Biochemist: The target is a VapC45 PIN like domain-containing protein from Cyanophyceae.

Target sequence: MSYIFFIDRCLGKKVAESLRNARALVEIHDDSFSQDLPDEDWLRIVGDRDWIVLTKDKNIARRSLELLAVAQGNVRLFAFVDGDVSGAKVAQAFVNALENMQRFIRGNPAPFIAKVHQSGLVMPCKNQKELLKLLSKTRS

Starting minibinder sequence: DDDDNVEVSDDAFEKYALEVLKIPPTGEVAAEANDLAADYNAAAGNERKQRRIMRQLRRLLRKAKQ

Predicted starting complex, target first:
């Protein structure tokens, strides 16, 4: 089974090019959605399409609306978390992490948020249980 | 053994893995650290297995510092 990686607007075209050169299947935000579509809306759509979200917003796990959208959309998301690096280094980090991300996907059920480091190291951030707990807290 | 008493958590594992990868490792050592991370992540919910993998990572870190 091949995964489709969806490139968040903040990563730019260099990440998409590098992943495609590494033979990954890639979709870019602006090819699928208008620029003014709120993150919570496209996150749900991407989750329904079973696309894997890549971003460099290391603070996404601290934002309640985005966390809720990840949980609601059953999204699998990898965030690059090492700051102060060039776009080329971010692209290389995701290429280095390709195998590790695929192993993480196979071993961890959706939804989740995981961290990607410059070295290609992948570590969990928010797992399925934690994210689904957000849904039970917000129901009335 | 000191390794048996180390706290097992995602933050602790990440710290040790990053320490290995921060030392300019050979490609073999870097690959081993990333493989251990993949095994650790796949063992989520299995504390006994994650503790075993943590011990392996801490041994790798000690070797990498030599």
């Amino acid at each position: 089974m091949s995964y489709i990686f969806f490139i968040d607007r903040c990563l730019g075209k260099k990440v998409a090019e590098s992943l495609r050169n590494a033979r990954a299947l890639v979709e870019i935000h602006d090819d699928s959605f208008s620029q003014d579509l709120p993150d919570e809306d496209w996150l749900r759509i991407v989750g329904d399409r079973d696309w894997i979200v890549l971003t460099k917003d290391k603070n996404i796990a601290r934002r309640s609306l985005e966390l809720l959208a990840v949980a609601q959309g059953n999204v699998r998301l990898f965030a690059f978390v090492d700051g102060d690096v060039s776009g080329a280094k971010v692209a290389q980090a995701f290429v280095n992490a390709l195998e590790n991300m695929q192993r993480f996907i196979r071993g961890n059920p959706a939804p989740f948020i995981a961290k990607v480091h410059q070295s290609g190291l992948v570590m969990p951030c928010k797992n399925q249980k934690e994210l689904l707990k957000l849904l039970s807290k917000t129901r009335s | 053994d000191d390794d048996d008493n180390v706290e097992v958590s995602d933050d602790a594992f990440e710290k040790y893995a990053l320490e290995v990868l921060k030392i300019p490792p050979t490609g073999e050592v870097a690959a081993e650290a990333n493989d251990l991370a993949a095994d650790y992540n796949a063992a989520a919910g299995n504390e006994r297995k994650q503790r075993r993998i943590m011990r392996q990572l801490r041994r790798l870190l000690r070797k990498a510092k030599q």

Structural biologist: All structures and binding effects here are computed, and none has been measured by experiment.

Biochemist: What does the binder edit N41W do?

Structural biologist: N41, on helix 2, rests against the target's F104 and hydrogen-bonds to the backbone of its V122. With tryptophan, the design is predicted to bind much more weakly. No reliable complex emerges, but the large ring probably lacks room there.

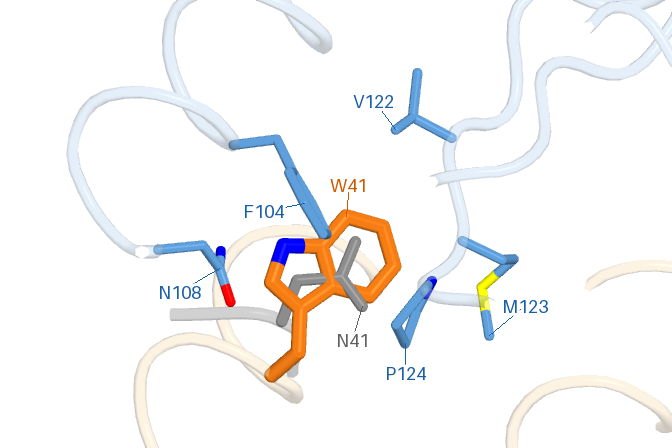
N41W near target F104, V122 and P124, with the old side chain gray, the new one orange and target residues blue. Throughout, dashed lines are the polar contacts of just the one model drawn; the text goes by what most predictions agree on, which may be fewer bonds.

Biochemist: What about E14F, on helix 1?

Structural biologist: E14 meets three target residues, forming a salt bridge with K115, a hydrogen bond with H117 and a packing contact with M123. The variant is less likely to bind, by the model. Its placement is uncertain, though phenylalanine can supply neither polar interaction, which may explain the loss.

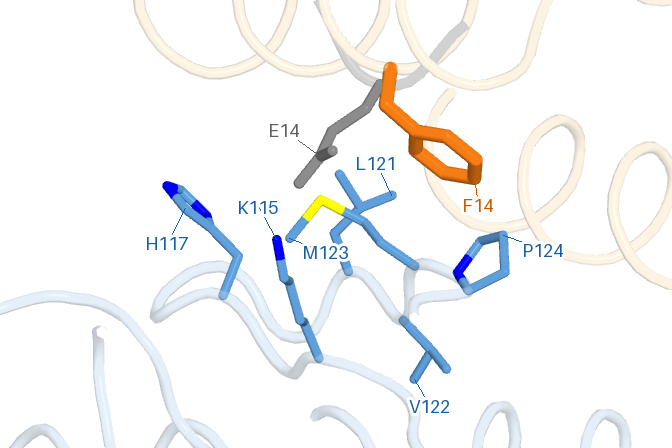
E14F beside target K115, H117 and M123.

Biochemist: And F13Y+A17G?

Structural biologist: On helix 1, F13 lies against target M123 and A17 against target L121. Predicted binding is much weaker, with no dependable bound arrangement. Glycine removes a packing methyl and may loosen the helix, while tyrosine adds a hydroxyl near a nonpolar contact. Either could be responsible.

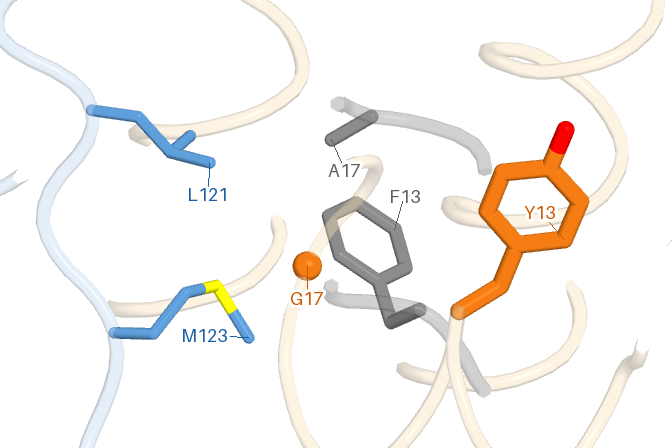
F13Y+A17G overlaid on the earlier design's pose, with target L121 and M123.

Biochemist: How does A38L+N41Y fare?

Structural biologist: A38, on helix 2, touches target R103, and N41 meets target F104 and V122. This pair is much less likely to bind, by the model. The new contacts are unclear, but two enlarged side chains a turn apart could hold the helix off the surface.

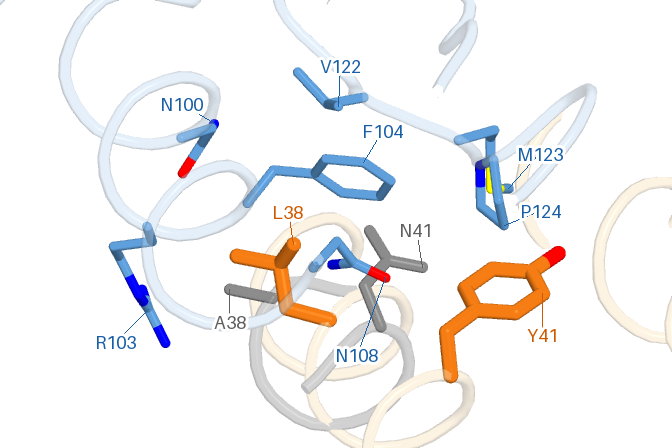
A38L+N41Y near target R103, F104 and V122.

Biochemist: What happens with A38Q alone?

Structural biologist: Glutamine replaces the small alanine against target R103, and the design is predicted to bind more weakly. It cannot be placed with confidence. Limited room at position 38 would fit both this result and the leucine pair.

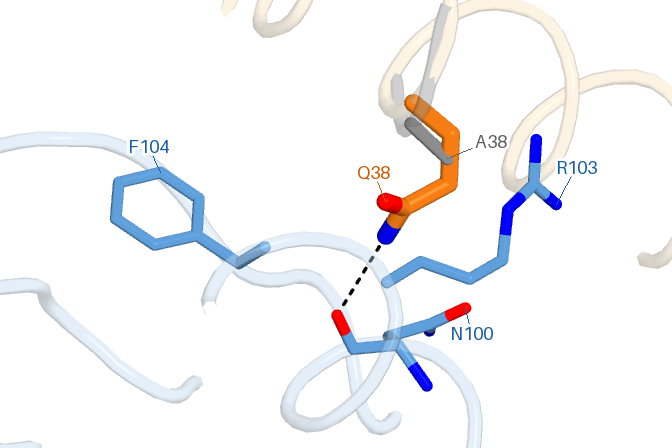
A38Q with target N100, R103 and F104.

Biochemist: What does N34Y do?

Structural biologist: N34, on helix 2, hydrogen-bonds to target N100. The model makes the tyrosine variant much less likely to bind and leaves its position unresolved. Tyrosine may give up that bond without finding room or a partner for its own hydroxyl.

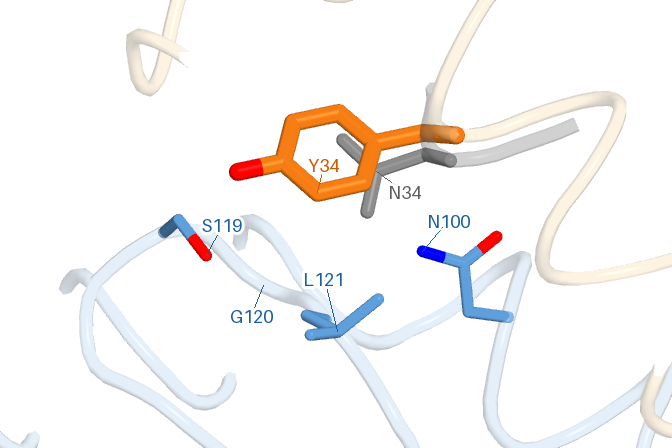
N34Y laid onto the earlier pose, near target N100, G120 and L121.

Biochemist: How about E14L+A38S?

Structural biologist: E14 pairs with target K115 and H117, while A38 leans on target R103. Binding is predicted to be much weaker, and there is no trustworthy complex to inspect. Losing the charge at 14 is a plausible cause, although serine's lower helix preference could contribute.

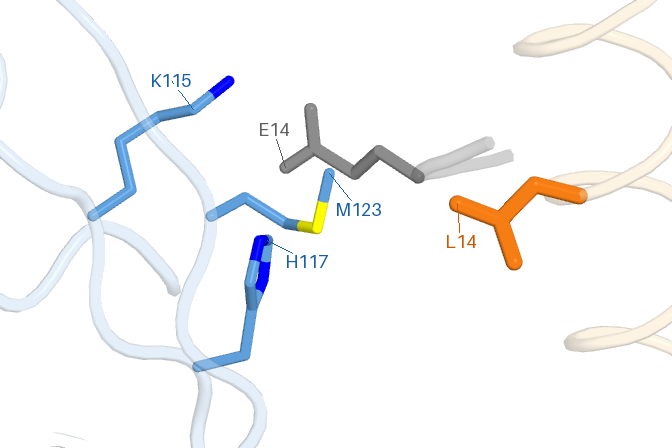
E14L superimposed on the earlier pose, with target K115, H117 and M123.

Biochemist: And E14D+A37M?

Structural biologist: E14 reaches target K115 and H117, and A37, on helix 2, only grazes target L121 and V122. The pair is predicted to bind more weakly, with its geometry in doubt. Aspartate keeps the charge but may be too short to reach, and methionine may crowd the surface.

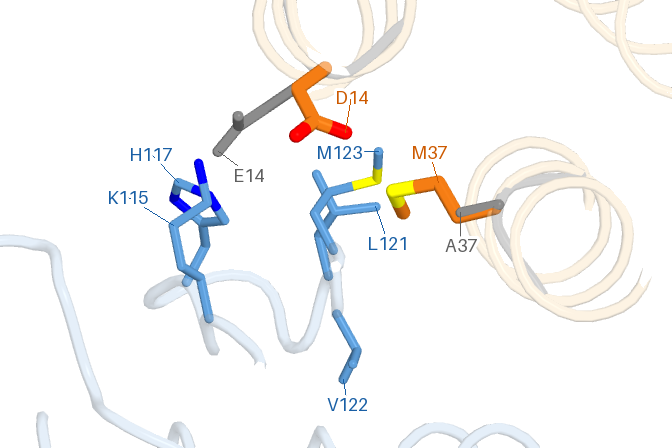
E14D+A37M on the earlier pose, with target K115, H117, L121 and V122.

Biochemist: What comes of E14Y?

Structural biologist: This replaces the glutamate that contacts target K115, H117 and M123. By the model, binding becomes much less likely, and no clear arrangement appears. The replacements at 14 together suggest that this site needs both glutamate's charge and its length.

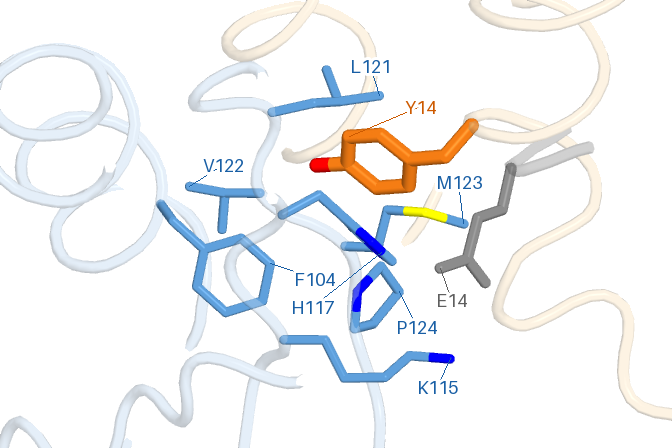
E14Y near target K115, H117 and M123.

Biochemist: What about F13W+N34I?

Structural biologist: F13 sits on target M123, and N34 bonds to target N100. The prediction is weaker binding, without a settled placement. Tryptophan may be oversized, and isoleucine's side chain cannot hydrogen-bond, but their effects cannot be separated.

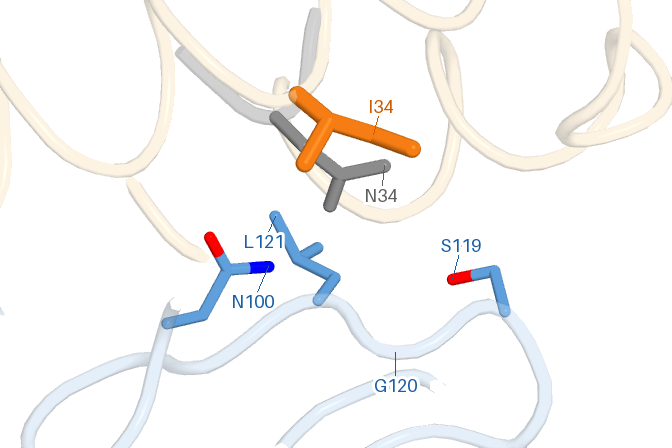
N34I overlaid on the earlier pose, beside target N100, G120 and L121.

Biochemist: And A17F?

Structural biologist: A17 puts its methyl against target L121. With phenylalanine, the design is much less likely to bind, by the model. Its contacts are unresolved, but the gap is probably too narrow for a ring. The starting sequence remains the best design so far.

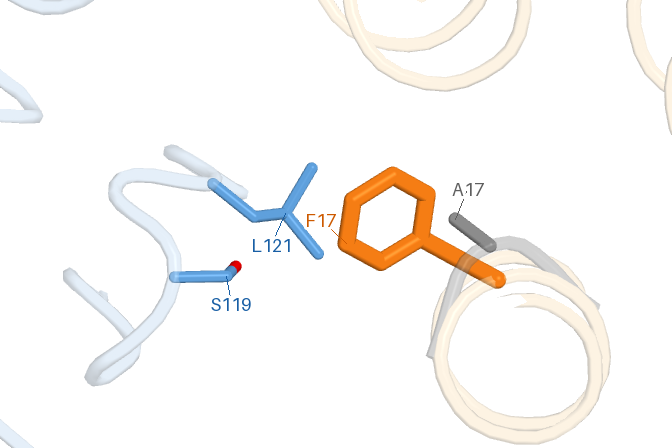
A17F next to target S119 and L121.

Biochemist: How does N34F+N41T fare?

Structural biologist: N34 hydrogen-bonds to target N100, and N41 touches target F104 while bonding to the V122 backbone. The pair is predicted to bind much more tightly and becomes the best design so far. F34 packs against target N100, G120 and L121, and T41 against target F104 and P124. Elsewhere, binder D10 loses its packing with target P124, as does binder Y40 with target M123.

Broader packing seems to outweigh the two lost hydrogen bonds, though neither edit can take the credit alone. The contrast with N34Y might reflect the absent hydroxyl or the accompanying threonine.

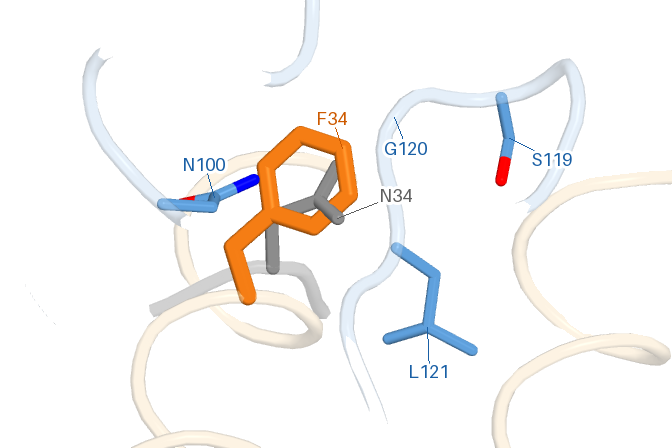
N34F with target N100, G120 and L121.

Biochemist: With F34 and T41 carried forward, what does S9T+F34H do?

Structural biologist: S9 is in a binder loop with no steady target contact, while F34 covers target N100, G120 and L121. This variant is predicted to bind more weakly. H34 hydrogen-bonds to N100 and still packs against it and L121, but no longer G120, and binder Y40 regains target M123. The patch probably prefers a nonpolar ring to a hydrogen bond, although S9T could also matter.

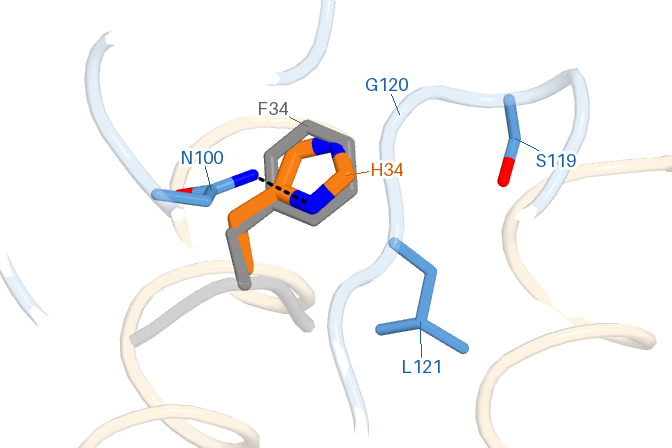
F34H beside target N100, G120 and L121.

Biochemist: What about F13V+Y40D?

Structural biologist: F13 rests on target M123, which Y40, on helix 2, only brushes. Against the best design so far, this one is much less likely to bind, by the model, and has no reliable placement. Valine may fall short of the methionine, and aspartate would put a charge beside that greasy side chain.

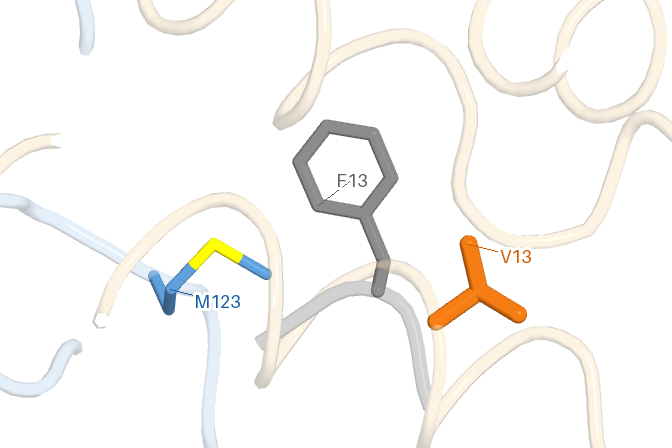
F13V laid onto the earlier pose, with target M123.

Biochemist: And D35W+A37I?

Structural biologist: On helix 2, D35 forms a salt bridge with target R103, and A37 skims target L121, V122 and M123. Much weaker binding is predicted, with the bound structure uncertain. Tryptophan cannot keep the charge pair, and branched isoleucine may not fit where alanine does.

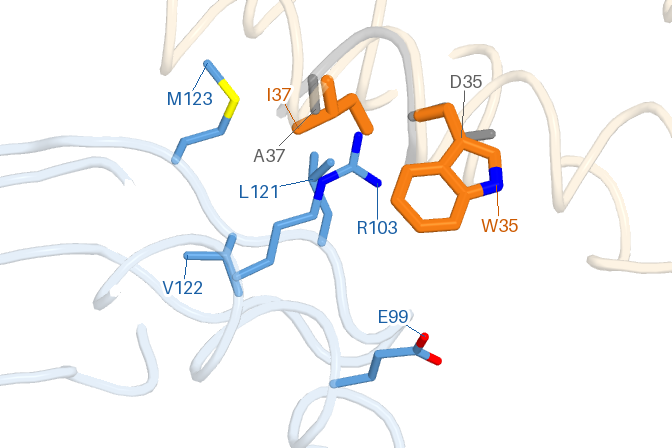
D35W+A37I on the earlier pose, near target R103, L121, V122 and M123.

Biochemist: What happens with T41S?

Structural biologist: T41 lies against target F104 and P124. The serine variant is predicted to bind more tightly and is now the best design so far. S41 keeps both contacts, while binder Y40 settles onto target M123 and binder A42 onto target G107. Removing a methyl probably lets helix 2 sit closer, consistent with the poor showing of tryptophan and tyrosine here.

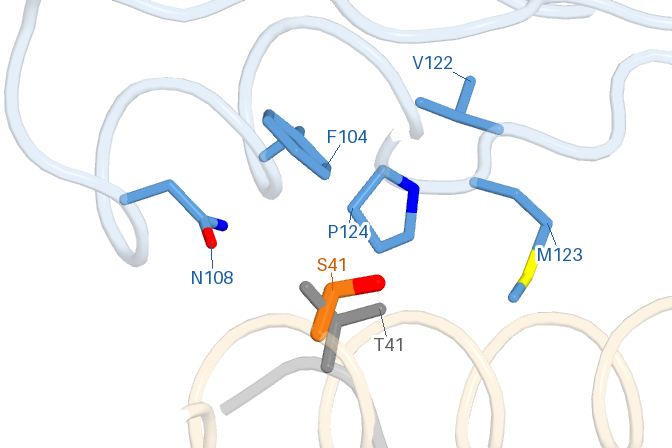
T41S near target F104, M123 and P124.

Biochemist: What does S41T+I53V do?

Structural biologist: S41 touches target F104 and P124, and I53, on helix 3, has no lasting target contact. The result is predicted to bind much more weakly, so neither edit is kept. T41 holds the same partners, but binder A42 leaves target G107. The drop exceeds the previous step's gain, which the contacts do not explain. I53V might disturb the binder's own packing.

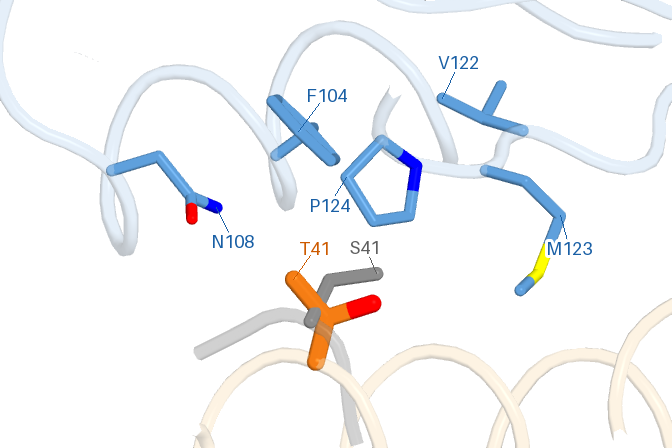
S41T near target F104, M123 and P124.

Biochemist: Which design is best overall?

Structural biologist: It is the start with N34F+N41S, which is predicted to bind much more tightly and gives a confidently modeled interface.

Final sequence: DDDDNVEVSDDAFEKYALEVLKIPPTGEVAAEAFDLAADYSAAAGNERKQRRIMRQLRRLLRKAKQ

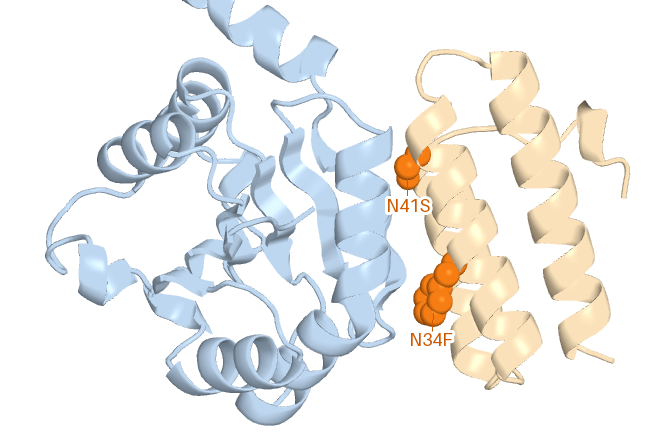
The whole final complex, with the target pale blue, the binder pale orange and the side chains changed by N34F+N41S as orange spheres.

Biochemist: What does this target want from a binder?

Structural biologist: The predictions favor two helices covering the target's nonpolar strand residues. Binder A17, L18, L21 and F34 gather around target L121, while binder F13 and Y40 cover target M123. At 34, phenylalanine does best among the residues tried, at least alongside a small residue at 41. Serine is favored there, against target F104 and P124, and appears to let binder A42 reach target G107. Two acidic side chains complete the interface, with E14 meeting target K115 and H117, and D35 meeting target R103.

The predictions argue against replacing E14, placing large rings at 17 or 41, lengthening A38 or making the lone change to tyrosine at 34. They also favor leaving F13, D35, A37, Y40 and I53 as they are, though that evidence comes only from paired edits.